# Nanobody variants against a Rieske domain-containing protein

The target is a Rieske domain-containing protein from Bacteroidota.

Target sequence: MSTRRSFIKSGCAACLLTASGMSFLESCSTPLPMVKATGSKPGQVEVPLSSFTTGNMLVVRNKQLEYDVLLIKKEQSYKALYMRCTHEGVGLTAAANKIFCSAHGSVFDLDGNVVKEPALRPLKTYSTEVVNDQIIIHLT

Starting nanobody, numbered sequentially rather than by an antibody scheme: QLQLVESGGGLVQAGGSLRLSCTASGSTGIAGWFRQGPGKEREFVAVINPDGDTTYYVDSVKGRFTISRDNAKNTLYLQMNSLKSEDTAVYYCAANLVDAPSRFYWGKGTRVTVSS

The predicted pose of the binder on its target:
């Protein structure tokens, strides 16, 4: 029978087991994981399914792209959002259920739609598919 | 690389006010407040741009909460007025760096309990 402490271990153990004996009480919050997808063919980016460990979102970085892709696990699919603000062309930050631009304060939802101006167009999206335990992001 | 420390949480009666503070170890880009209520996922509350002149709030707190920042002190604030029991949560400060905008850093959180 699991105790409250056992349940907390499964969710927060990493926070309490941080490094080097110099540990202090860190937040159980972690940044979104980032994947450098280096083994990709031209026109596509490959991300292992195993890259999704504890959450439903990760940041994908690849040298074919000027900006990162936010890859969001949906119930039976994946959504890939290009993290370039459609107003100023600057990089974006995702957290919780929103995507933020620091330039003039544009905000997008997790479907890439504008929820706060001055951006007027949704984020660029890429199609995805799963092949051999890899998520393929089609850049073209 | 960026450390964030929240303060100002506590117990307050419904209808009351609290002011949260978050001190950063250095300059920040976007900064914001997020919260996690009992048994809920972490949700966005408020965000402010680097210059401090553009803000955005979740609908449930509009008109009641005000985010602000003092860049000279590397400090972010959340003024919470007209508190409701559903505002009970652990409140987290988060911020990115201007030159590395894709990663938020997070504080440890400060608990706010609103009693009826």
């Amino acid at each position: 029978m699991s105790t409250r402490r056992s349940f907390i271990k499964s969710g927060c153990a990493a926070c309490l087991l941080t490094a080097s004996g110099m540990s202090f009480l860190e937040s159980c919050s972690t940044p979104l994981p980032m994947v450098k997808a280096t083994g990709s063919k031209p026109g596509q980016v490959e991300v292992p399914l195993s890259s999704f460990t504890t959450g439903n979102m990760l940041v994908v970085r690849n040298k074919q792209l000027e900006y990162d892709v936010l890859l969001i696990k949906k119930e039976q699919s994946y959504k890939a959002l290009y993290m370039r603000c459609t107003h100023e062309g600057v990089g974006l930050t995702a957290a919780a259920n929103k995507i933020f631009c620091s330039a003039h304060g544009s905000v997008f939802d997790l479907d890439g739609n504008v929820v706060k101006e001055p951006a007027l167009r949704p984020l660029k999206t890429y199609s995805t598919e799963v092949v051999n335990d890899q998520i393929i992001i089609h850049l073209t | 690389q960026l450390q964030l420390v929240e303060s100002g949480g506590g117990l307050v009666q419904a209808g009351g006010s609290l002011r949260l503070s978050c001190t950063a170890s250095g300059s920040t880009g976007i900064a914001g407040w997020f919260r996690q209520g009992p048994g809920k996922e972490r949700e966005f509350v408020a965000v402010i741009n680097p210059d401090g002149d553009t803000t955005y709030y979740v609908d449930s707190v509009k008109g009641r909460f005000t985010i602000s920042r003092d860049n000279a002190k590397n400090t972010l604030y959340l003024q919470m007025n007209s508190l409701k029991s559903e505002d009970t949560a652990v409140y987290y400060c988060a911020a990115n760096l201007v030159d590395a905008p894709s990663r938020f850093y997070w504080g440890k959180g400060t608990r706010v309990t609103v009693s009826s």

All structures and binding effects here are computational predictions, and none is an experimental measurement.

## The edge near target Val107 and Lys116

The first mutant carries Thr54→Tyr, at a binder position that only grazes target His104, Gly105 and Lys116. It ranks about level with the starting design, which remains the baseline. In a shifted pose, the tyrosine lies against target Phe100, Val107, Val115 and Lys116, and binder Asp53 forms a salt bridge with that lysine. Binder Phe34, however, loses target Ala95, Ala96 and Phe100, so gains and losses may cancel.

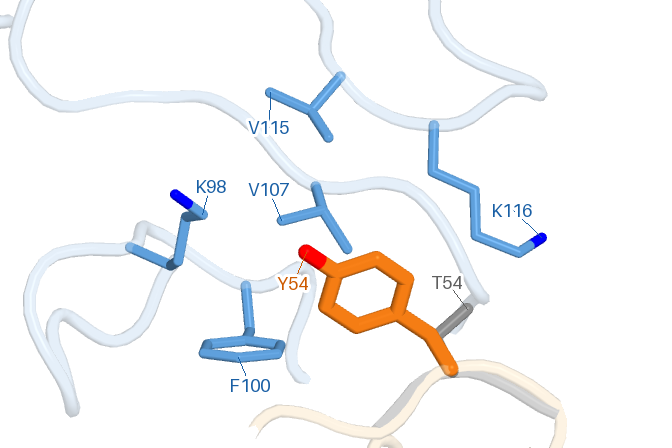
Thr54→Tyr near target Phe100, Val107 and Lys116, with the old binder overlaid on the new pose (old side chain gray, new orange, target blue). The close-ups each come from a single predicted structure, whose polar contacts are dashed; the text counts only contacts that most of the models share.

Next, Tyr56→Arg is paired with Arg103→Leu. The binder's tyrosine rests on target Val107 and Lys116, and its arginine on target Pro31. The pair ranks far lower. No reliable binding arrangement emerges; a positive charge beside target Lys116 may be unfavorable, but neither replacement is tested alone.

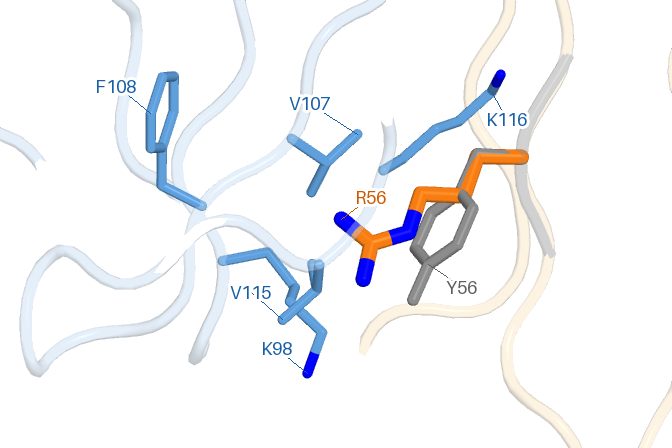
Tyr56→Arg overlaid on the earlier pose, near target Lys98, Val107 and Lys116.

## The long binder loop over target Arg61 and Thr93

Pro101→Arg replaces a binder proline that touches target Gly91 and makes a backbone hydrogen bond to target Thr93. This mutant comes out ahead in the prediction and becomes the baseline. The arginine lies along target Arg61 and forms a backbone hydrogen bond with it, while binder Arg103 gains target Met34 and binder Tyr105 gains target Pro31. A more flexible loop may settle well enough to offset the neighboring positive charges.

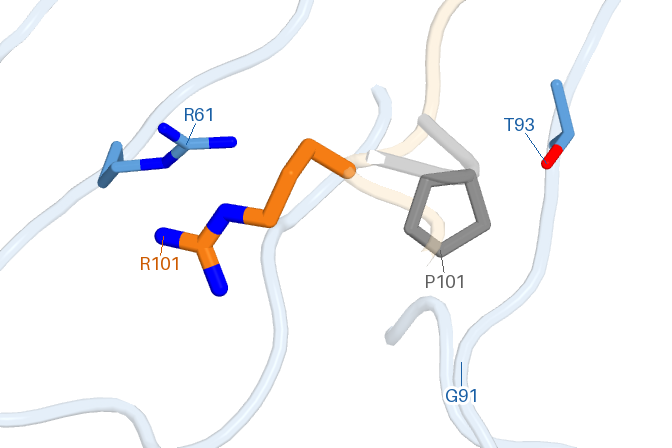
Pro101→Arg with target Arg61, Gly91 and Thr93.

Binder Phe104 covers target Thr93, Ala95 and Phe100, and the next replacement is Phe104→Glu. It is expected to hurt greatly. The binder can no longer be placed with confidence, plausibly because a carboxylate gives up aromatic packing and is costly to bury on this largely nonpolar patch.

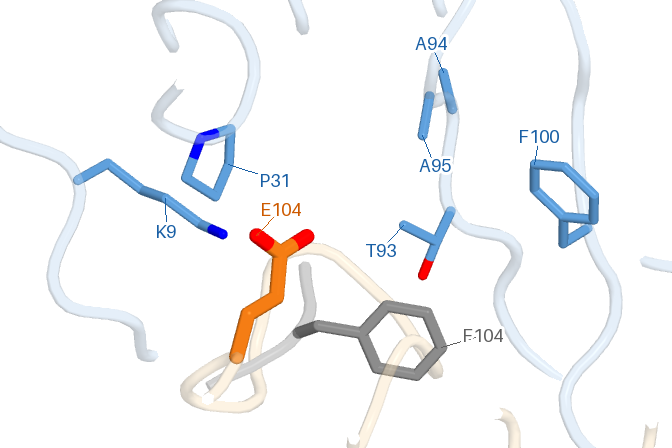
Phe104→Glu with target Thr93, Ala95 and Phe100.

Ser102→Asn and Arg103→Val come together. The binder's serine contacts target Val59 and hydrogen-bonds to target Asp68 and the Leu92 backbone. The arginine spans target Pro31, Leu32, Met34 and Val59, bonding to the Leu32 backbone. The mutant ranks lower. Its asparagine makes a backbone hydrogen bond to target Thr93, its valine finds no lasting contact, and binder Tyr105 leaves target Pro31. Thinner contact along the loop is a likely cause.

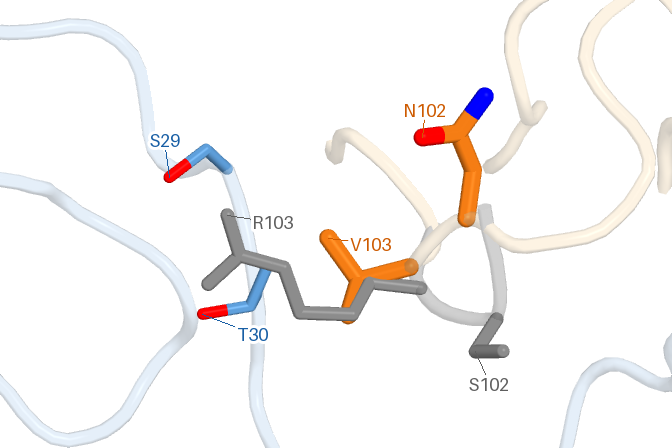
Ser102→Asn and Arg103→Val with target Ser29 and Thr30, the old binder overlaid on the new pose.

## Around target Phe100 and Ser102

The next mutant combines Ile30→Leu with Asp99→Glu. Binder Ile30 sits against target Phe100, Cys101 and Ser102, whereas binder Asp99 has no consistent partner. The combination ranks higher, and both replacements join Arg101 in the baseline. The leucine keeps target Phe100 and Ser102, and the glutamate remains unengaged. Binder Arg101 now meets target Gly91 and Thr93, with its charge away from target Arg61. Reduced repulsion may contribute, though neither replacement can be credited separately.

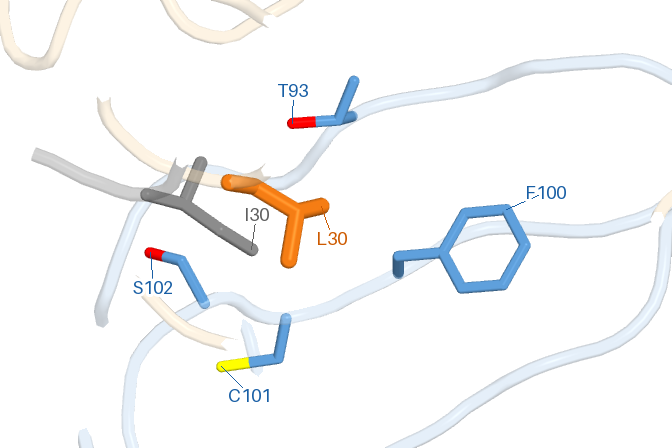
Ile30→Leu with target Phe100, Cys101 and Ser102.

Leu30→Tyr then alters that binder contact with target Phe100 and Ser102. In the prediction it comes out far behind. The nanobody adopts a different pose, with the tyrosine on target Val90, Ser102 and Ala103, suggesting that the original site accommodates an aliphatic side chain better than a bulky ring.

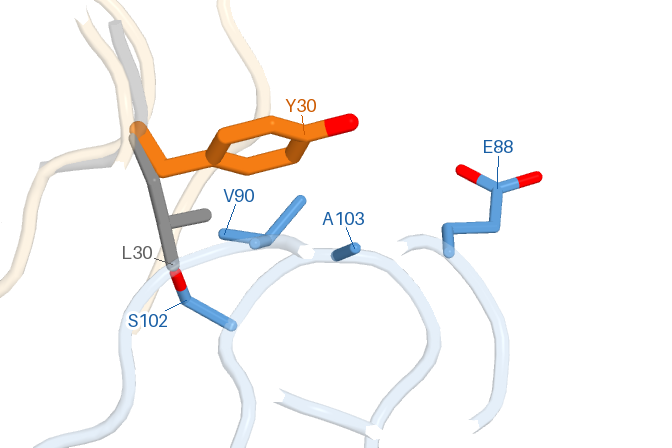
Leu30→Tyr with target Val90, Ser102 and Ala103, the old binder overlaid on the new pose.

## Around target Asp68, Thr93 and Pro31

Thr54→Asn accompanies Ser102→Asp. The binder's threonine skims target His104, Gly105 and Lys116. Its serine touches target Val59, hydrogen-bonds to target Asp68 and pairs backbones with target Ala94. Together the replacements are expected to hurt. The pose shifts, and the asparagine bonds to target His104, Lys116 and Glu117, while binder Asn96 loses its bond to target Thr93. The aspartate forms a salt bridge with target Arg61 but approaches target Asp68, where repulsion may erode the gain.

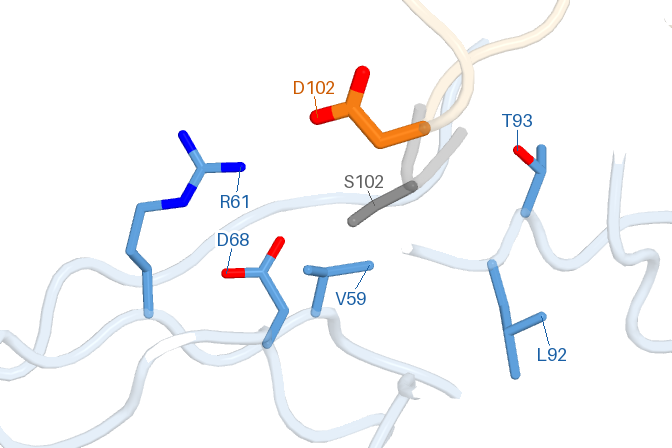
Binder Ser102→Asp with target Val59, Arg61 and Asp68.

Ser102→Asn now appears alone, changing the binder serine that meets target Val59, Asp68 and Ala94. It ranks lower than the baseline. In the shifted pose the asparagine only brushes the target, and binder Arg103 loses target Leu32 and Met34. This site seems to suit a smaller side chain.

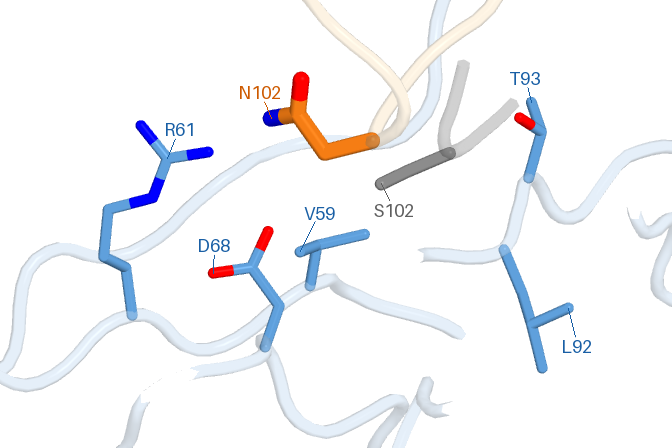
Binder Ser102→Asn with target Val59, Asp68 and Leu92.

Asn96→Pro and Arg101→Tyr replace binder residues that both hydrogen-bond to target Thr93, the arginine through its backbone while also touching target Gly91. The prediction puts this mutant far behind. There is no dependable pose to explain why, although proline could distort the loop's base or tyrosine could crowd its tip.

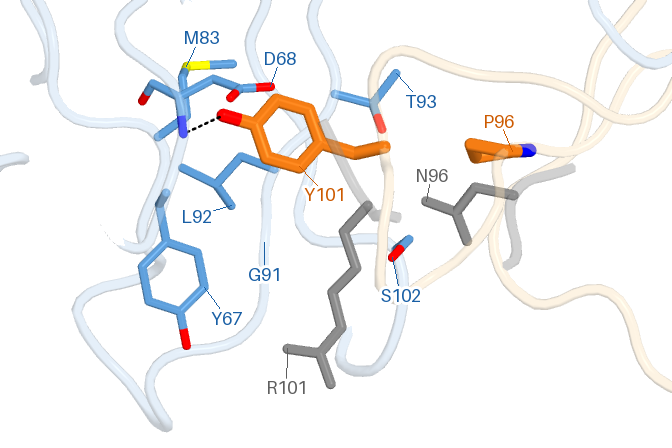
Asn96→Pro and Arg101→Tyr with target Asp68, Gly91 and Thr93.

Another mutant pairs Tyr56→Leu with Arg103→Asn. The binder's tyrosine contacts target Lys98, Val107 and Lys116, and its arginine lies across target Pro31, Leu32 and Met34. This pair ranks lower. As the pose shifts, the leucine meets target Phe100 and Lys116, and the asparagine keeps target Pro31 and a hydrogen bond to the Leu32 backbone but misses Met34. The shorter reach of either side chain may be responsible.

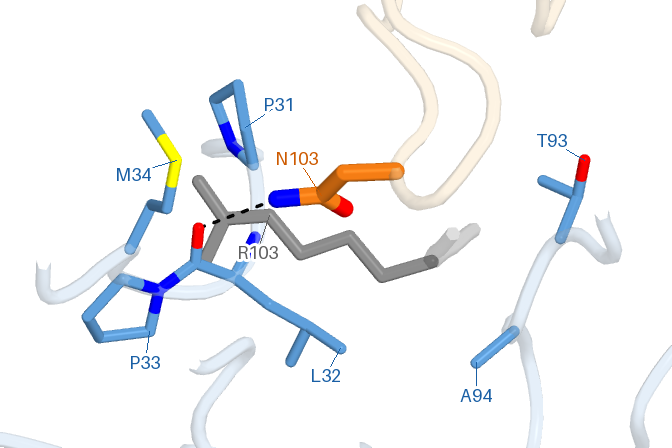
Arg103→Asn with target Pro31, Leu32 and Met34.

With Asn96→Thr and Arg103→Pro, the outgoing binder residues are the asparagine bonded to target Thr93 and the arginine on target Pro31, Leu32 and Met34. These replacements are expected to help, and both enter the baseline. In a shifted pose, the threonine rests against target Thr93 and the proline against target Pro31. Binder Arg101 returns to target Arg61, and binder Ser102 loses its hydrogen bond to target Asp68. The contacts alone do not explain the gain; a stiffer loop might.

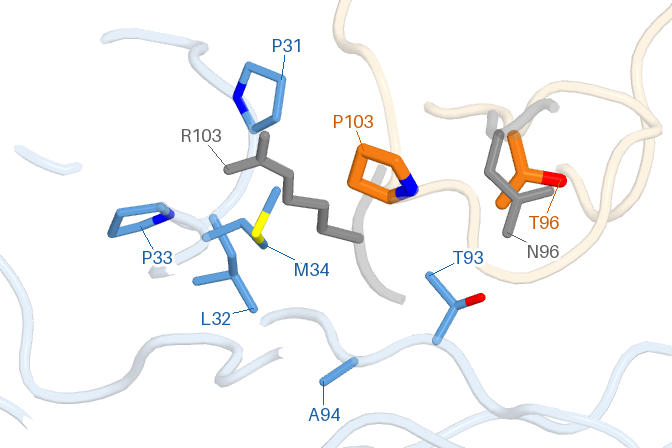
Asn96→Thr and Arg103→Pro with target Pro31, Met34 and Thr93.

## From target Lys116 back to Phe100

Thr54→Asn is tested alone, at the binder's faint contact with target His104, Gly105 and Lys116. It ranks far lower. The asparagine hydrogen-bonds to target Lys116 and the His104 backbone, but the pose shifts. Binder Arg101 loses its bond to target Arg61, and binder Pro103 and Tyr105 leave target Pro31. Bonds at this edge appear to come at the long loop's expense.

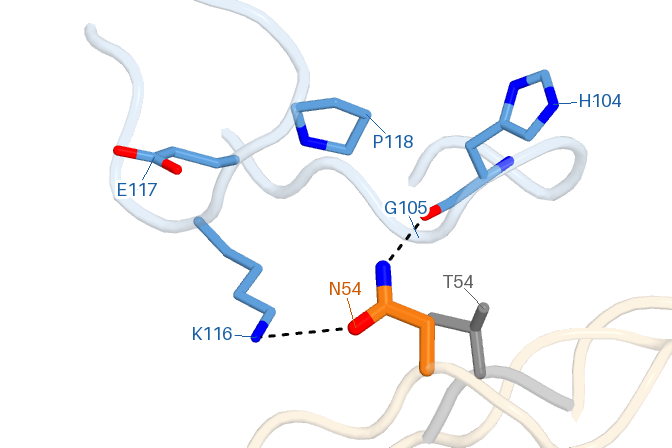
Thr54→Asn with target His104, Gly105 and Lys116.

Tyr56→Gln and Pro103→Phe change the binder's ring on target Val107 and Lys116 and its proline on target Pro31. A large loss leaves this mutant well behind in the prediction. The glutamine keeps target Lys116 and bonds to the Gly105 backbone, while the phenylalanine reaches target Met34. The shifted pose also separates binder Phe44 from target Lys98 and binder Phe104 from target Ala94, so either replacement may disturb the central packing.

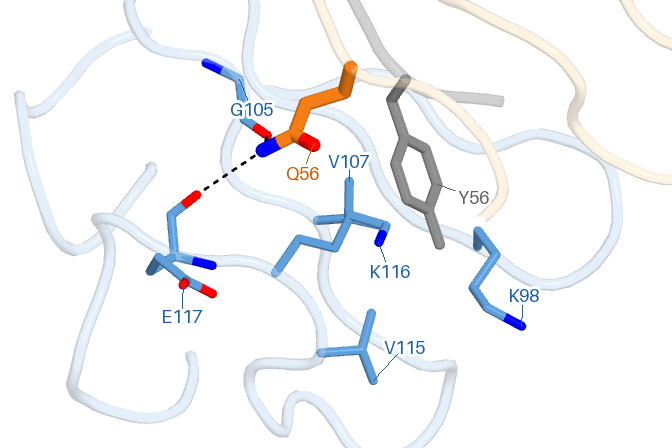
Tyr56→Gln with target Gly105, Val107 and Lys116.

Pro50→Leu is combined with Phe104→Met. The binder's proline sits on target Ser102, and its phenylalanine covers target Thr93, Ala94, Ala95 and Phe100. The pair is expected to hurt. The leucine scarcely reaches target Ser102, the methionine retains only target Thr93 and Ala95, and binder Phe44 loses target Lys98. Flexible chains probably fit these surfaces less closely than the rings, though their effects cannot be separated.

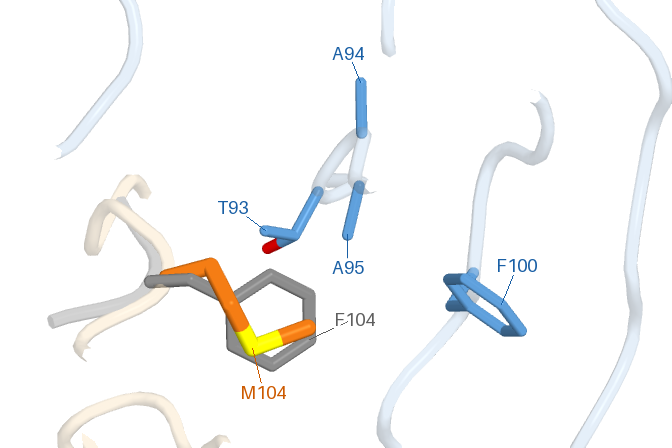
Phe104→Met with target Thr93, Ala94, Ala95 and Phe100.

## The whole interface

The best design carries Ile30→Leu, Asn96→Thr, Asp99→Glu, Pro101→Arg and Arg103→Pro. It ranks far higher than the start, and its interface is predicted with confidence.

Final sequence: QLQLVESGGGLVQAGGSLRLSCTASGSTGLAGWFRQGPGKEREFVAVINPDGDTTYYVDSVKGRFTISRDNAKNTLYLQMNSLKSEDTAVYYCAATLVEARSPFYWGKGTRVTVSS

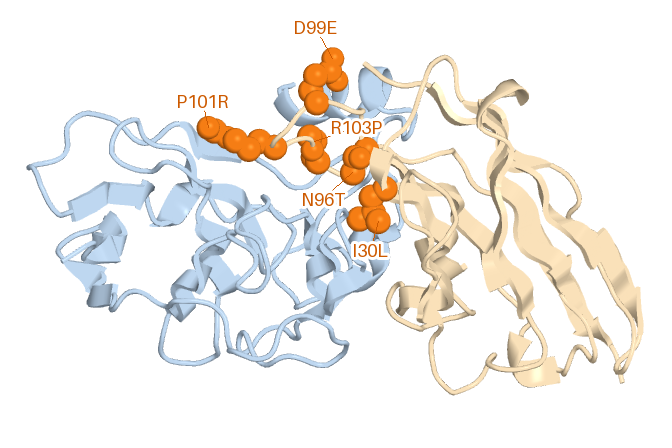
The final complex, with the target pale blue, the binder pale orange and side chains that differ from the start as orange spheres.

The predictions favor a hydrophobic cover over target Phe100 and its neighbors, supplied by binder Leu30, Phe34, Phe44, Val47 and Phe104. Around it, binder Pro50 meets target Ser102, binder Tyr56 meets target Val107 and Lys116, and binder Trp106 meets target Ser29 and Ala95. An aliphatic residue is favored at binder position 30 and aromatic rings at 104 and 56, although the evidence for 56 comes only from paired replacements.

In the binder's long loop, the predictions favor arginine at 101, which in the final model forms a salt bridge with target Asp68, and a small serine at 102. Binder Thr96 and Pro103 are favored as a pair, against target Thr93 and Pro31. The binder residues to avoid are glutamate at 104, tyrosine at 30 and asparagine at 54 or 102, and extra hydrogen bonds at the edge are not expected to help if they unseat the loop.